# Tuning an antibody Fv against an Arf-GAP domain

The target is the Arf-GAP domain of UBA domain-containing protein 3 from Schizosaccharomyces pombe, and the binder is an antibody Fv. All structures here are computer models, so every effect on binding is a prediction rather than a measurement.

Starting design: VH: QVQLVQSGAEVKKPGASVKVSCKASGYTFQDYIINWMRQAPGQGLEWMGWIDPYTGLLTYADKFQGRVTFTLDTSISTAYMELSRLRSDDTAVYYCARDLDDEFSGIPAYWGQGTLVTVSS VL: DVVMTQSPLSLPVTLGQPASISCRSSQSLLVFEKLNLLHWYLQKPGQSPQLLIYLASKRASGVPDRFSGSGSGTDFTLKISRVEAEDVGVYYCMQNMHDPPTFGQGTKLEIK

Target sequence: ETAIRELVQSVSGNNLCADCSTRGVQWASWNLGIFLCLRCATIHRKLGTHVSKVKSISLDEWSNDQIEKMKHWGNINANRYWNPNPLSHPLPTNALSDEHVMEKYIRDKYERKLFLDENHSTN

Here is the predicted structure of the unmutated complex.
Amino acid sequence: ETAIRELVQSVSGNNLCADCSTRGVQWASWNLGIFLCLRCATIHRKLGTHVSKVKSISLDEWSNDQIEKMKHWGNINANRYWNPNPLSHPLPTNALSDEHVMEKYIRDKYERKLFLDENHSTN
Amino acid sequence: QVQLVQSGAEVKKPGASVKVSCKASGYTFQDYIINWMRQAPGQGLEWMGWIDPYTGLLTYADKFQGRVTFTLDTSISTAYMELSRLRSDDTAVYYCARDLDDEFSGIPAYWGQGTLVTVSS
Amino acid sequence: DVVMTQSPLSLPVTLGQPASISCRSSQSLLVFEKLNLLHWYLQKPGQSPQLLIYLASKRASGVPDRFSGSGSGTDFTLKISRVEAEDVGVYYCMQNMHDPPTFGQGTKLEIK
């Protein structure tokens, strides 16, 4: 929809995939509030809807609640939560060429929640 | 109009390297991915990889990993492909191609004219 | 790697007659029950490939409407309703659903 497309174009960070930084952001996980490339969206679909609820920006209909969730998060804010220390958990160099490597990274991030601050925080 | 103009034909000996240039015009160079493909004489097309001029991200096909290098000079809107340790079976026409659009990555749509690289003993 | 198999490999056609080219993928190219990541190219003699059809059925800019694409999953078809002399060349299907992207072996269309 036009409203969601505008968020990709006008909000910093939303035009590059939340997980792999590639362009071609045609997909979103509306419960996580992130915009995704096709490849990462396919992987998110494998995680199951209890983790990630994937929609097409142009091919699916969007409710107002889903649009507001995307406005609240966006890629930058979502990554501040899901990967607050990115230097500790960088995207592996072969993730863009090996789907199994990318899948493990995404599962570690959202399913296993290994990148969250509380795992390493003393606060 | 979108144009990709490649460097001229090259003749190389086995073991040498070749660097093919691909100069883009008619669009903002950093907005779109550049793909590289090749086509051996009388054969089909083979994908070699891509590079994103905005992020610097790239991927090489496994077959070429270790022998191919993609680089950029964004100041002149030019992408480069260098293939090292050339063999006779690297004789091919090499193509650069810009993706169709920003929405569906990985669809090469605007192709350069091709660069024939001949590797002969 | 995903194998893209085209049929026929050689296609002689009389001017003005229809032509049909088949492309079969070794794995499904259908994403989210909605998109097929299958594309068609024409390489005219002495030229670079040009995109004809993307996402199985969408015509690229400037492509005449006598070209159409159909199919889903693993089986795809390119049709030319009335072949013209300028349609001569080699047709390739290409998939970018699975890494690495791969092309079919080509179908050479010639005027009989």
């Amino acid at each position: 929809e036009t409203a969601i497309r505008e968020l990709v174009q006008s909000v910093s960070g939303n035009n590059l995939c939340a997980d792999c930084s590639t362009r071609g952001v045609q997909w979103a996980s509306w419960n996580l509030g992130i915009f995704l490339c096709l490849r990462c969206a396919t992987i998110h679909r494998k995680l199951g809807t209890h983790v990630s609820k994937v929609k097409s920006i142009s091919l699916d209909e969007w409710s107002n609640d889903q649009i507001e969730k995307m406005k609240h998060w966006g890629n930058i804010n979502a990554n501040r939560y899901w990967n607050p220390n990115p230097l500790s958990h960088p995207l592996p160099t072969n993730a863009l060429s090996d789907e199994h490597v990318m899948e493990k990274y995404i599962r570690d991030k959202y399913e296993r929640k290994l990148f969250l601050d509380e795992n390493h925080s003393t606060n | 109009q979108v144009q990709l103009v490649q460097s001229g034909a090259e003749v190389k000996k086995p073991g040498a390297s070749v660097k093919v240039s691909c100069k883009a015009s008619g669009y903002t160079f950093q907005d779109y991915i550049i793909n590289w493909m090749r086509q051996a004489p009388g054969q089909g097309l083979e994908w070699m990889g891509w590079i994103d001029p905005y992020t610097g991200l790239l991927t090489y096909a496994d077959k070429f990993q270790g022998r191919v290098t993609f680089t950029l000079d964004t100041s002149i809107s030019t992408a480069y492909m260098e293939l090292s340790r050339l063999r006779s079976d690297d004789t091919a026409v090499y193509y650069c191609a810009r993706d169709l659009d920003d929405e569906f990555s990985g669809i090469p749509a605007y192709w350069g004219q091709g660069t024939l690289v001949t590797v002969s003993s | 790697d995903v194998v893209m198999t085209q049929s026929p490999l050689s296609l002689p056609v009389t001017l003005g007659q229809p032509a049909s080219i088949s492309c079969r993928s070794s794995q499904s190219l259908l994403v989210f029950e909605k998109l097929n990541l299958l594309h068609w190219y024409l390489q005219k003699p002495g030229q670079s490939p040009q995109l004809l059809i993307y996402l199985a059925s969408k015509r690229a800019s400037g492509v005449p409407d006598r070209f159409s694409g159909s199919g889903s999953g693993t089986d795809f078809t390119l049709k030319i309703s009335r072949v013209e002399a300028e349609d001569v060349g080699v047709y390739y299907c290409m998939q970018n659903m699975h890494d690495p992207p791969t092309f079919g072996q080509g179908t050479k269309l010639e005027i009989k």

Binder residues are marked HC for the heavy chain or LC for the light chain. Numbering runs sequentially along each chain and follows no antibody scheme.

The starting design rests its heavy chain on the target's loops. HC Asp52 forms a salt bridge with target Arg23, which also hydrogen bonds to the backbones of HC Gln30 and HC Asp31. CDR-H2 covers target Leu16, Ser21, Thr22 and Leu96, while CDR-H3 runs past target Gly24 and Gln26.

The light chain meets a more hydrophobic patch, with CDR-L1 against target Trp27, Val54, Leu59 and the helical stretch from Leu38 to Arg45. Salt bridges link LC Lys34 to target Asp60 and LC Asp99 to target Arg39.

Design 1. HC Phe104Gln replaces a CDR-H3 ring that rests against target Gln26. The change is predicted to be harmless but no real improvement, so the starting design remains the current lead. The glutamine only grazes target Gln26, which suggests that the ring's contact contributes little here.

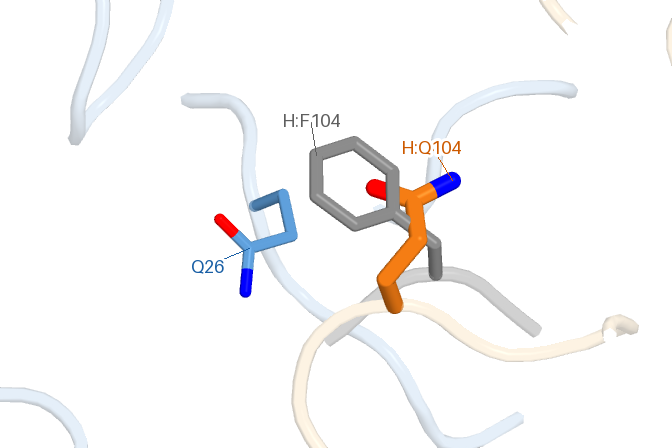
HC Phe104Gln beside target Gln26, with the old side chain in gray, the new one in orange and the target in blue. Dashes in these pictures mark polar contacts in a single prediction; some don't hold up in repeat predictions, and the text doesn't count them.

Design 2. HC Ser105Thr adds a methyl group to a CDR-H3 serine that just brushes target Arg23 and Gly24. This is expected to enhance affinity, and the design becomes the current lead. The threonine sits against target Arg23, and HC Leu57 picks up target Thr22. Something larger than serine may fill space or shape the loop better, though the new contacts need not be the cause.

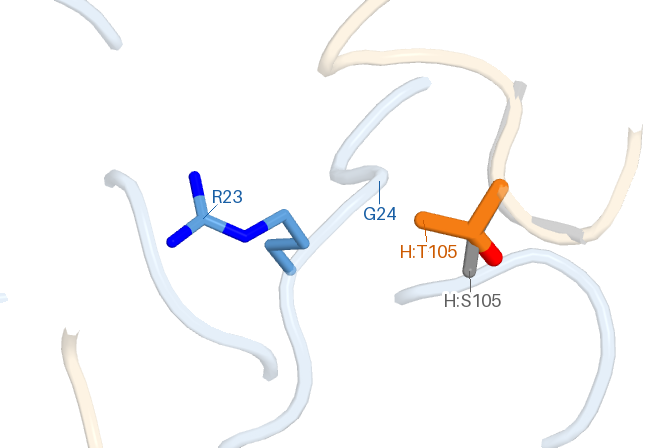
HC Ser105Thr with target Arg23 and Gly24.

Design 3. HC Leu57Ser puts a small polar residue in place of the CDR-H2 leucine that lies across target Ser21, Thr22 and Leu96. The design underperforms in silico by a wide margin and is dropped. Modeling yields no reliable bound arrangement, so there are no new contacts to inspect. The leucine's nonpolar bulk plausibly bridges two target loops in a way that serine cannot.

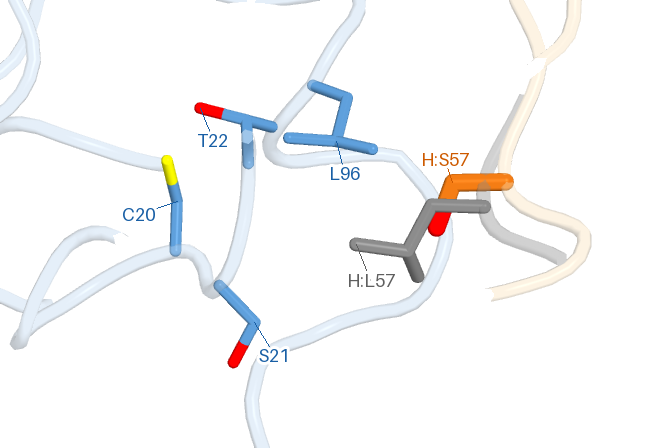
HC Leu57Ser among target Cys20, Ser21, Thr22 and Leu96.

Design 4. LC Asp99His removes a CDR-L3 acid that pairs with target Arg39 but also lies near the negatively charged target Glu99. The change is predicted to be slightly helpful and joins HC Thr105 in the current lead. The histidine gives up the salt bridge and settles against target Ser97. Relief from charge repulsion, together with this contact, may just outweigh the lost pairing.

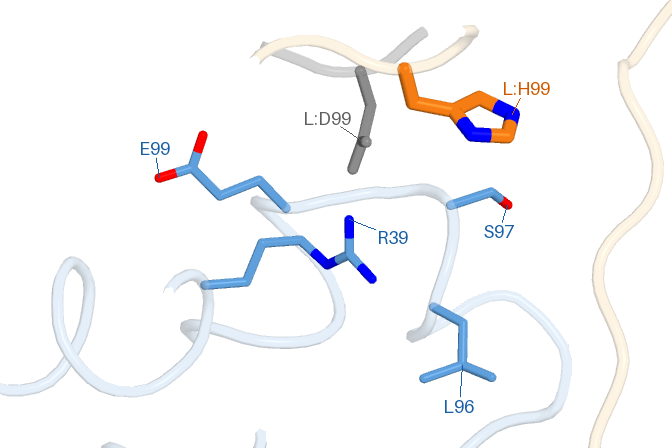
LC Asp99His with target Arg39, Leu96, Ser97 and Glu99.

Design 5. LC Phe32Val/His99Ser shrinks two side chains. The CDR-L1 phenylalanine nestles among target Trp27, Leu38, Ala41, Thr42, Arg45 and Val54, and the histidine touches target Ser97. The pair is expected to reduce affinity sharply, and neither change is kept. No dependable model of the complex emerges. Valine may be too small for the space the ring fills, but the effects of the two changes cannot be separated.

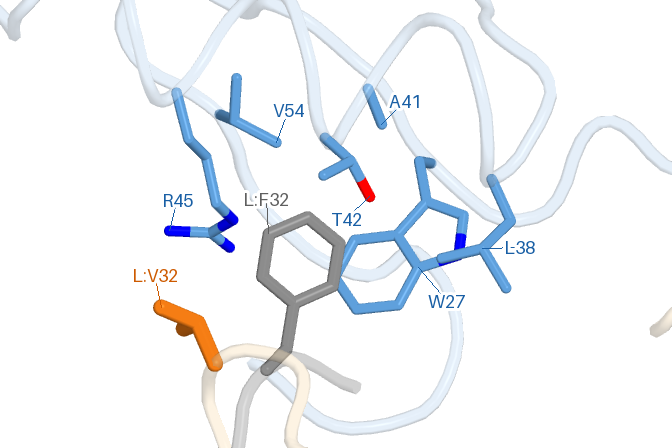
LC Phe32Val among target Trp27, Leu38, Ala41, Thr42, Arg45 and Val54.

Design 6. HC Asp31Glu lengthens a CDR-H1 acid whose backbone hydrogen bonds to target Arg23. Predicted affinity is essentially unchanged, and the current lead stands. The same bond persists, as is reasonable for a contact made through the main chain. Elsewhere, HC Glu103 gains a hydrogen bond to target Gln26 and LC Lys34 slips off target Leu59, with no evident net effect.

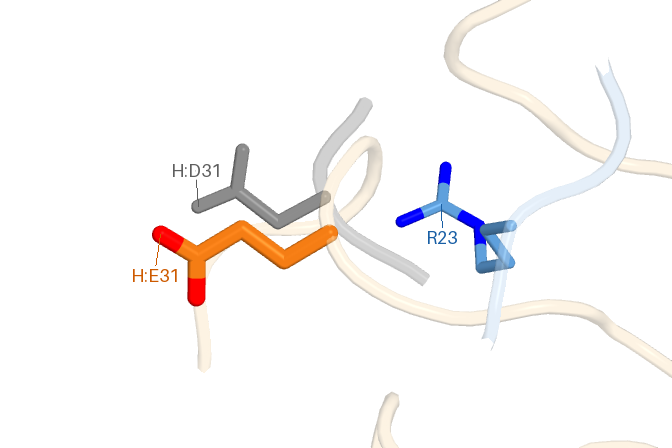
HC Asp31Glu next to target Arg23.

Design 7. HC Thr105His places an imidazole ring where threonine leans on target Arg23. In silico the design performs about as well as the current lead, which keeps its threonine. The histidine only skims target Arg23 and Gly24, while HC Glu103 gains a hydrogen bond to target Gln26. That bond may compensate, or close contact with the arginine may not be what matters at this position.

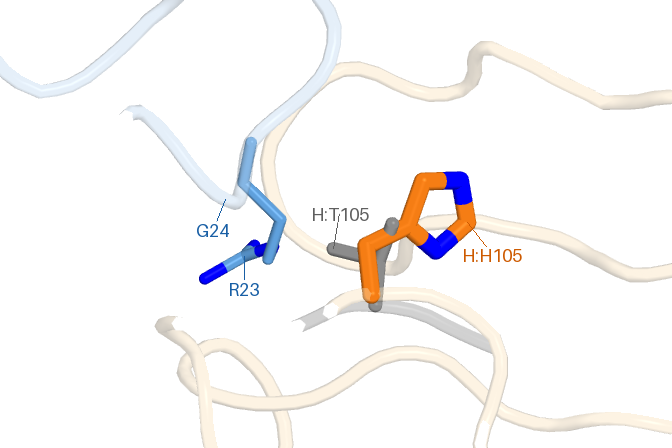
HC Thr105His alongside target Arg23 and Gly24.

Design 8. LC Lys34Ile takes the charge from a CDR-L1 residue that touches target Leu59 and forms a salt bridge with target Asp60. The change is predicted to be harmless, without a gain, and is not carried forward. Isoleucine preserves the leucine contact but loses the salt bridge, and HC Trp50 parts from target Thr22. The charge pair may be worth little, as is common when water competes for both partners.

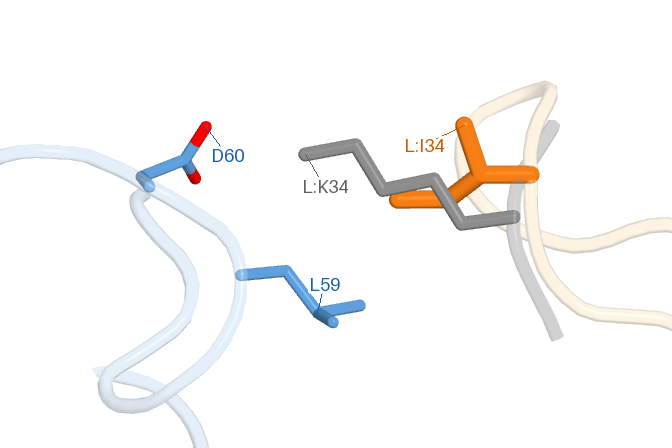
LC Lys34Ile with target Leu59 and Asp60.

Design 9. HC Asp102Pro/Thr105Pro introduces two prolines into CDR-H3, where the aspartate shares a main-chain hydrogen bond with target Gly24 and the threonine contacts target Arg23. The design outperforms the current lead in silico and takes its place, retaining LC His99. HC Pro102 keeps the backbone bond, HC Pro105 lies against both target Arg23 and Gly24, and HC Tyr54 now reaches the arginine too. In exchange, HC Gln30 and HC Ile33 let go of that arginine, and HC Glu103 sits less snugly on target Gln26. Proline restricts backbone motion, so the pair may hold the loop in a shape suited to binding, although neither change can be credited alone.

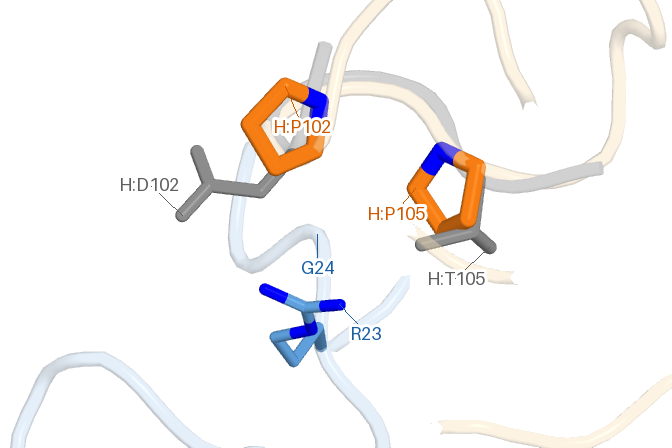
HC Asp102Pro/Thr105Pro with target Arg23 and Gly24.

Design 10. HC Tyr54Glu/Phe104Ile replaces two aromatic residues, the CDR-H2 tyrosine on target Leu16 and Arg23 and the CDR-H3 phenylalanine on target Gln26. The combination is predicted to be harmful and is set aside. The glutamate hardly reaches target Arg23, and the isoleucine finds no lasting partner. HC Leu57 also loses target Ser21, and HC Thr59 loses target Ser97. The thinner packing seems to outweigh both the return of HC Gln30 and HC Ile33 to target Arg23 and a new salt bridge from HC Glu103 to target Arg5.

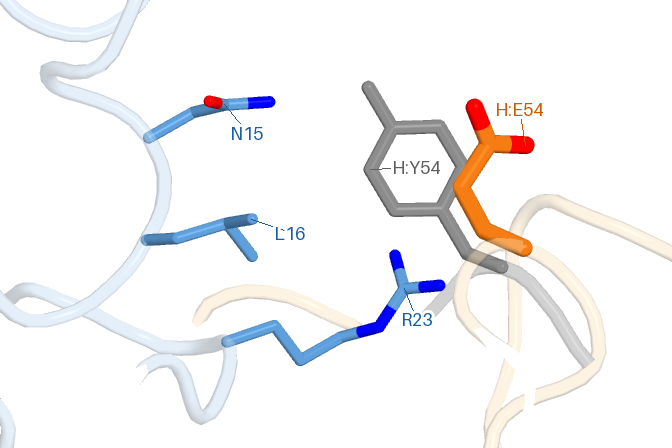
HC Tyr54Glu with target Asn15, Leu16 and Arg23.

Design 11. HC Leu57Arg brings a long, charged side chain to the position that spans target Ser21, Thr22 and Leu96. It is expected to reduce affinity greatly, so the leucine stays. Of those partners the arginine retains only target Leu96. Its neighbors loosen as well, with HC Tyr54 and HC Thr55 leaving target Leu16 and HC Thr59 leaving target Ser97. Taken with the serine result, this suggests that CDR-H2 needs a medium-sized hydrophobic residue here to seat properly.

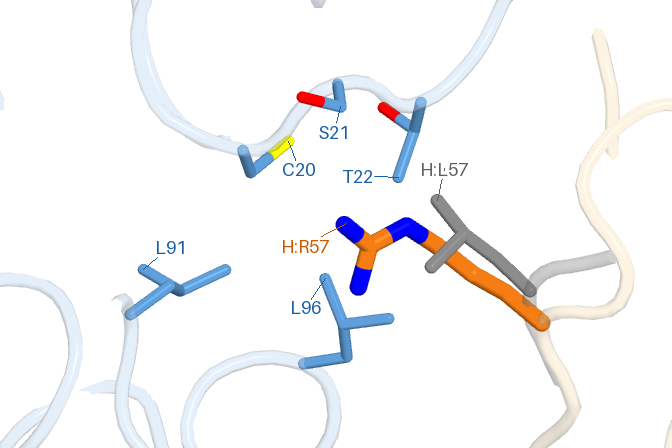
HC Leu57Arg among target Cys20, Ser21, Thr22, Leu91 and Leu96.

Design 12. HC Pro102Arg exchanges the proline whose backbone bonds to target Gly24 for a flexible, basic residue. The design underperforms in silico, and the current lead holds. The backbone bond disappears, and the new positive charge sits close to target Arg23. Repulsion and a looser loop could both contribute, despite gains elsewhere that include a salt bridge between HC Glu103 and target Arg5.

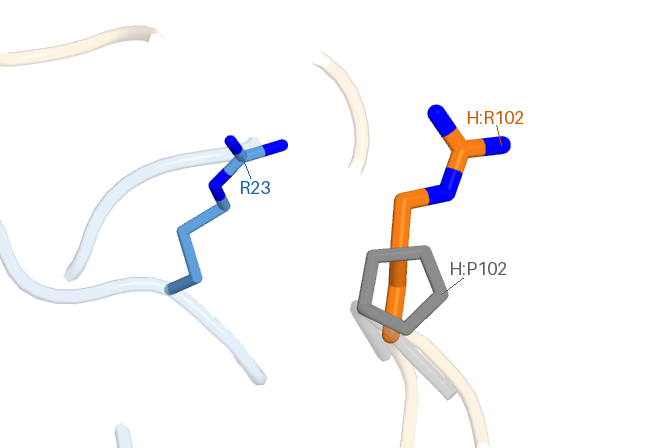
HC Pro102Arg beside target Arg23.

Design 13. HC Tyr54Glu, now on its own, removes the ring that lies over target Leu16 and Arg23. Its predicted effect is neutral, and the current lead keeps tyrosine. The glutamate makes only glancing contact with target Arg23, while HC Gln30 and HC Ile33 return to that residue, perhaps offsetting the loss. HC Leu57 loses target Ser21 and LC Phe32 loses target Arg45. This change alone therefore does not account for the setback in design 10.

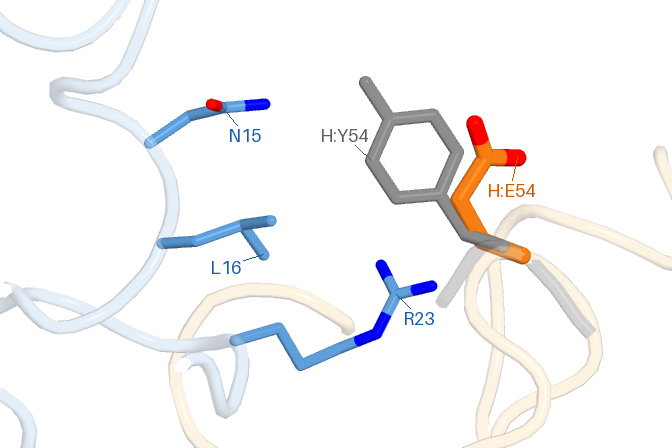
HC Tyr54Glu near target Asn15, Leu16 and Arg23.

Design 14. HC Phe104Val trims the ring on target Gln26 to a small branched side chain. The design roughly ties with the current lead in silico and is not adopted. Valine makes no persistent target contact, and HC Gln30 regains its backbone bond to target Arg23. As in design 1, the ring looks dispensable. Design 10 may suffer from losing both rings at once or from isoleucine itself, which is never tested alone.

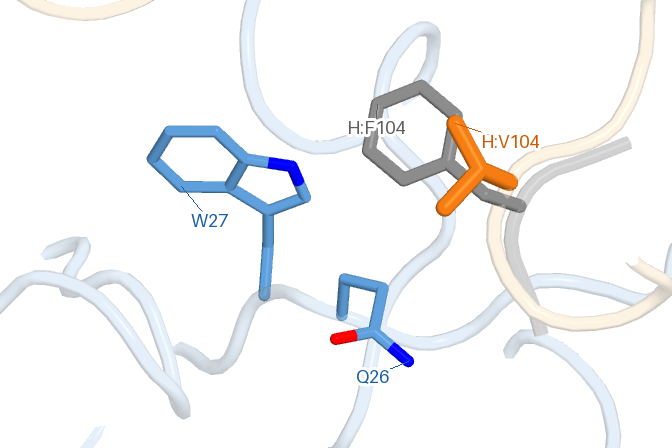
HC Phe104Val with target Gln26 and Trp27.

The best overall is design 9, which differs from the start by HC Asp102Pro/Ser105Pro and LC Asp99His. It far outperforms the starting design in silico, and its interface is modeled with moderate confidence.

Final design: VH: QVQLVQSGAEVKKPGASVKVSCKASGYTFQDYIINWMRQAPGQGLEWMGWIDPYTGLLTYADKFQGRVTFTLDTSISTAYMELSRLRSDDTAVYYCARDLDPEFPGIPAYWGQGTLVTVSS VL: DVVMTQSPLSLPVTLGQPASISCRSSQSLLVFEKLNLLHWYLQKPGQSPQLLIYLASKRASGVPDRFSGSGSGTDFTLKISRVEAEDVGVYYCMQNMHHPPTFGQGTKLEIK

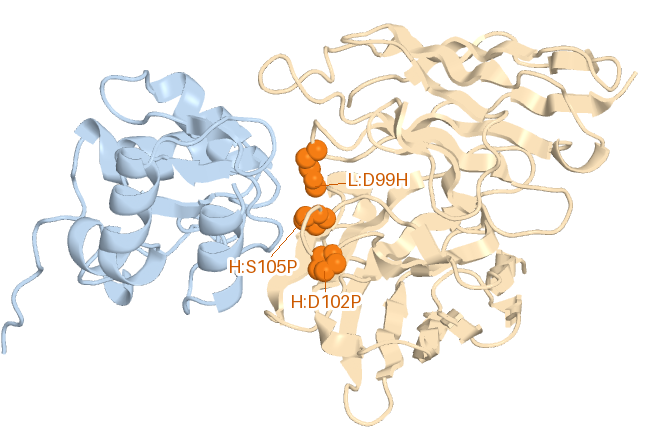
The whole final complex, with the target in pale blue, the binder in pale orange and the side chains that differ from the start as orange spheres.

For this target, the predictions favor a hydrophobic anchor on each chain. The clearest is HC Leu57, across target Ser21, Thr22 and Leu96. The ring of LC Phe32, between target Trp27 and the neighboring helix, is probably the other, though the evidence comes from a double change. Around target Arg23 and Gly24, the models favor the proline pair at HC 102 and 105 with the backbone hydrogen bond intact. HC Asp52 supplies a salt bridge to the arginine, but its value is untested. At LC 99, histidine has a slight edge over aspartate.

There appears to be more freedom at HC 31, HC 54, HC 104 and LC 34, each of which tolerates the single changes tried. The predictions argue against a small polar or long charged residue at HC 57, a positive charge at HC 102 beside target Arg23, shrinking LC 32 and 99 together, and giving up the rings at HC 54 and 104 at the same time.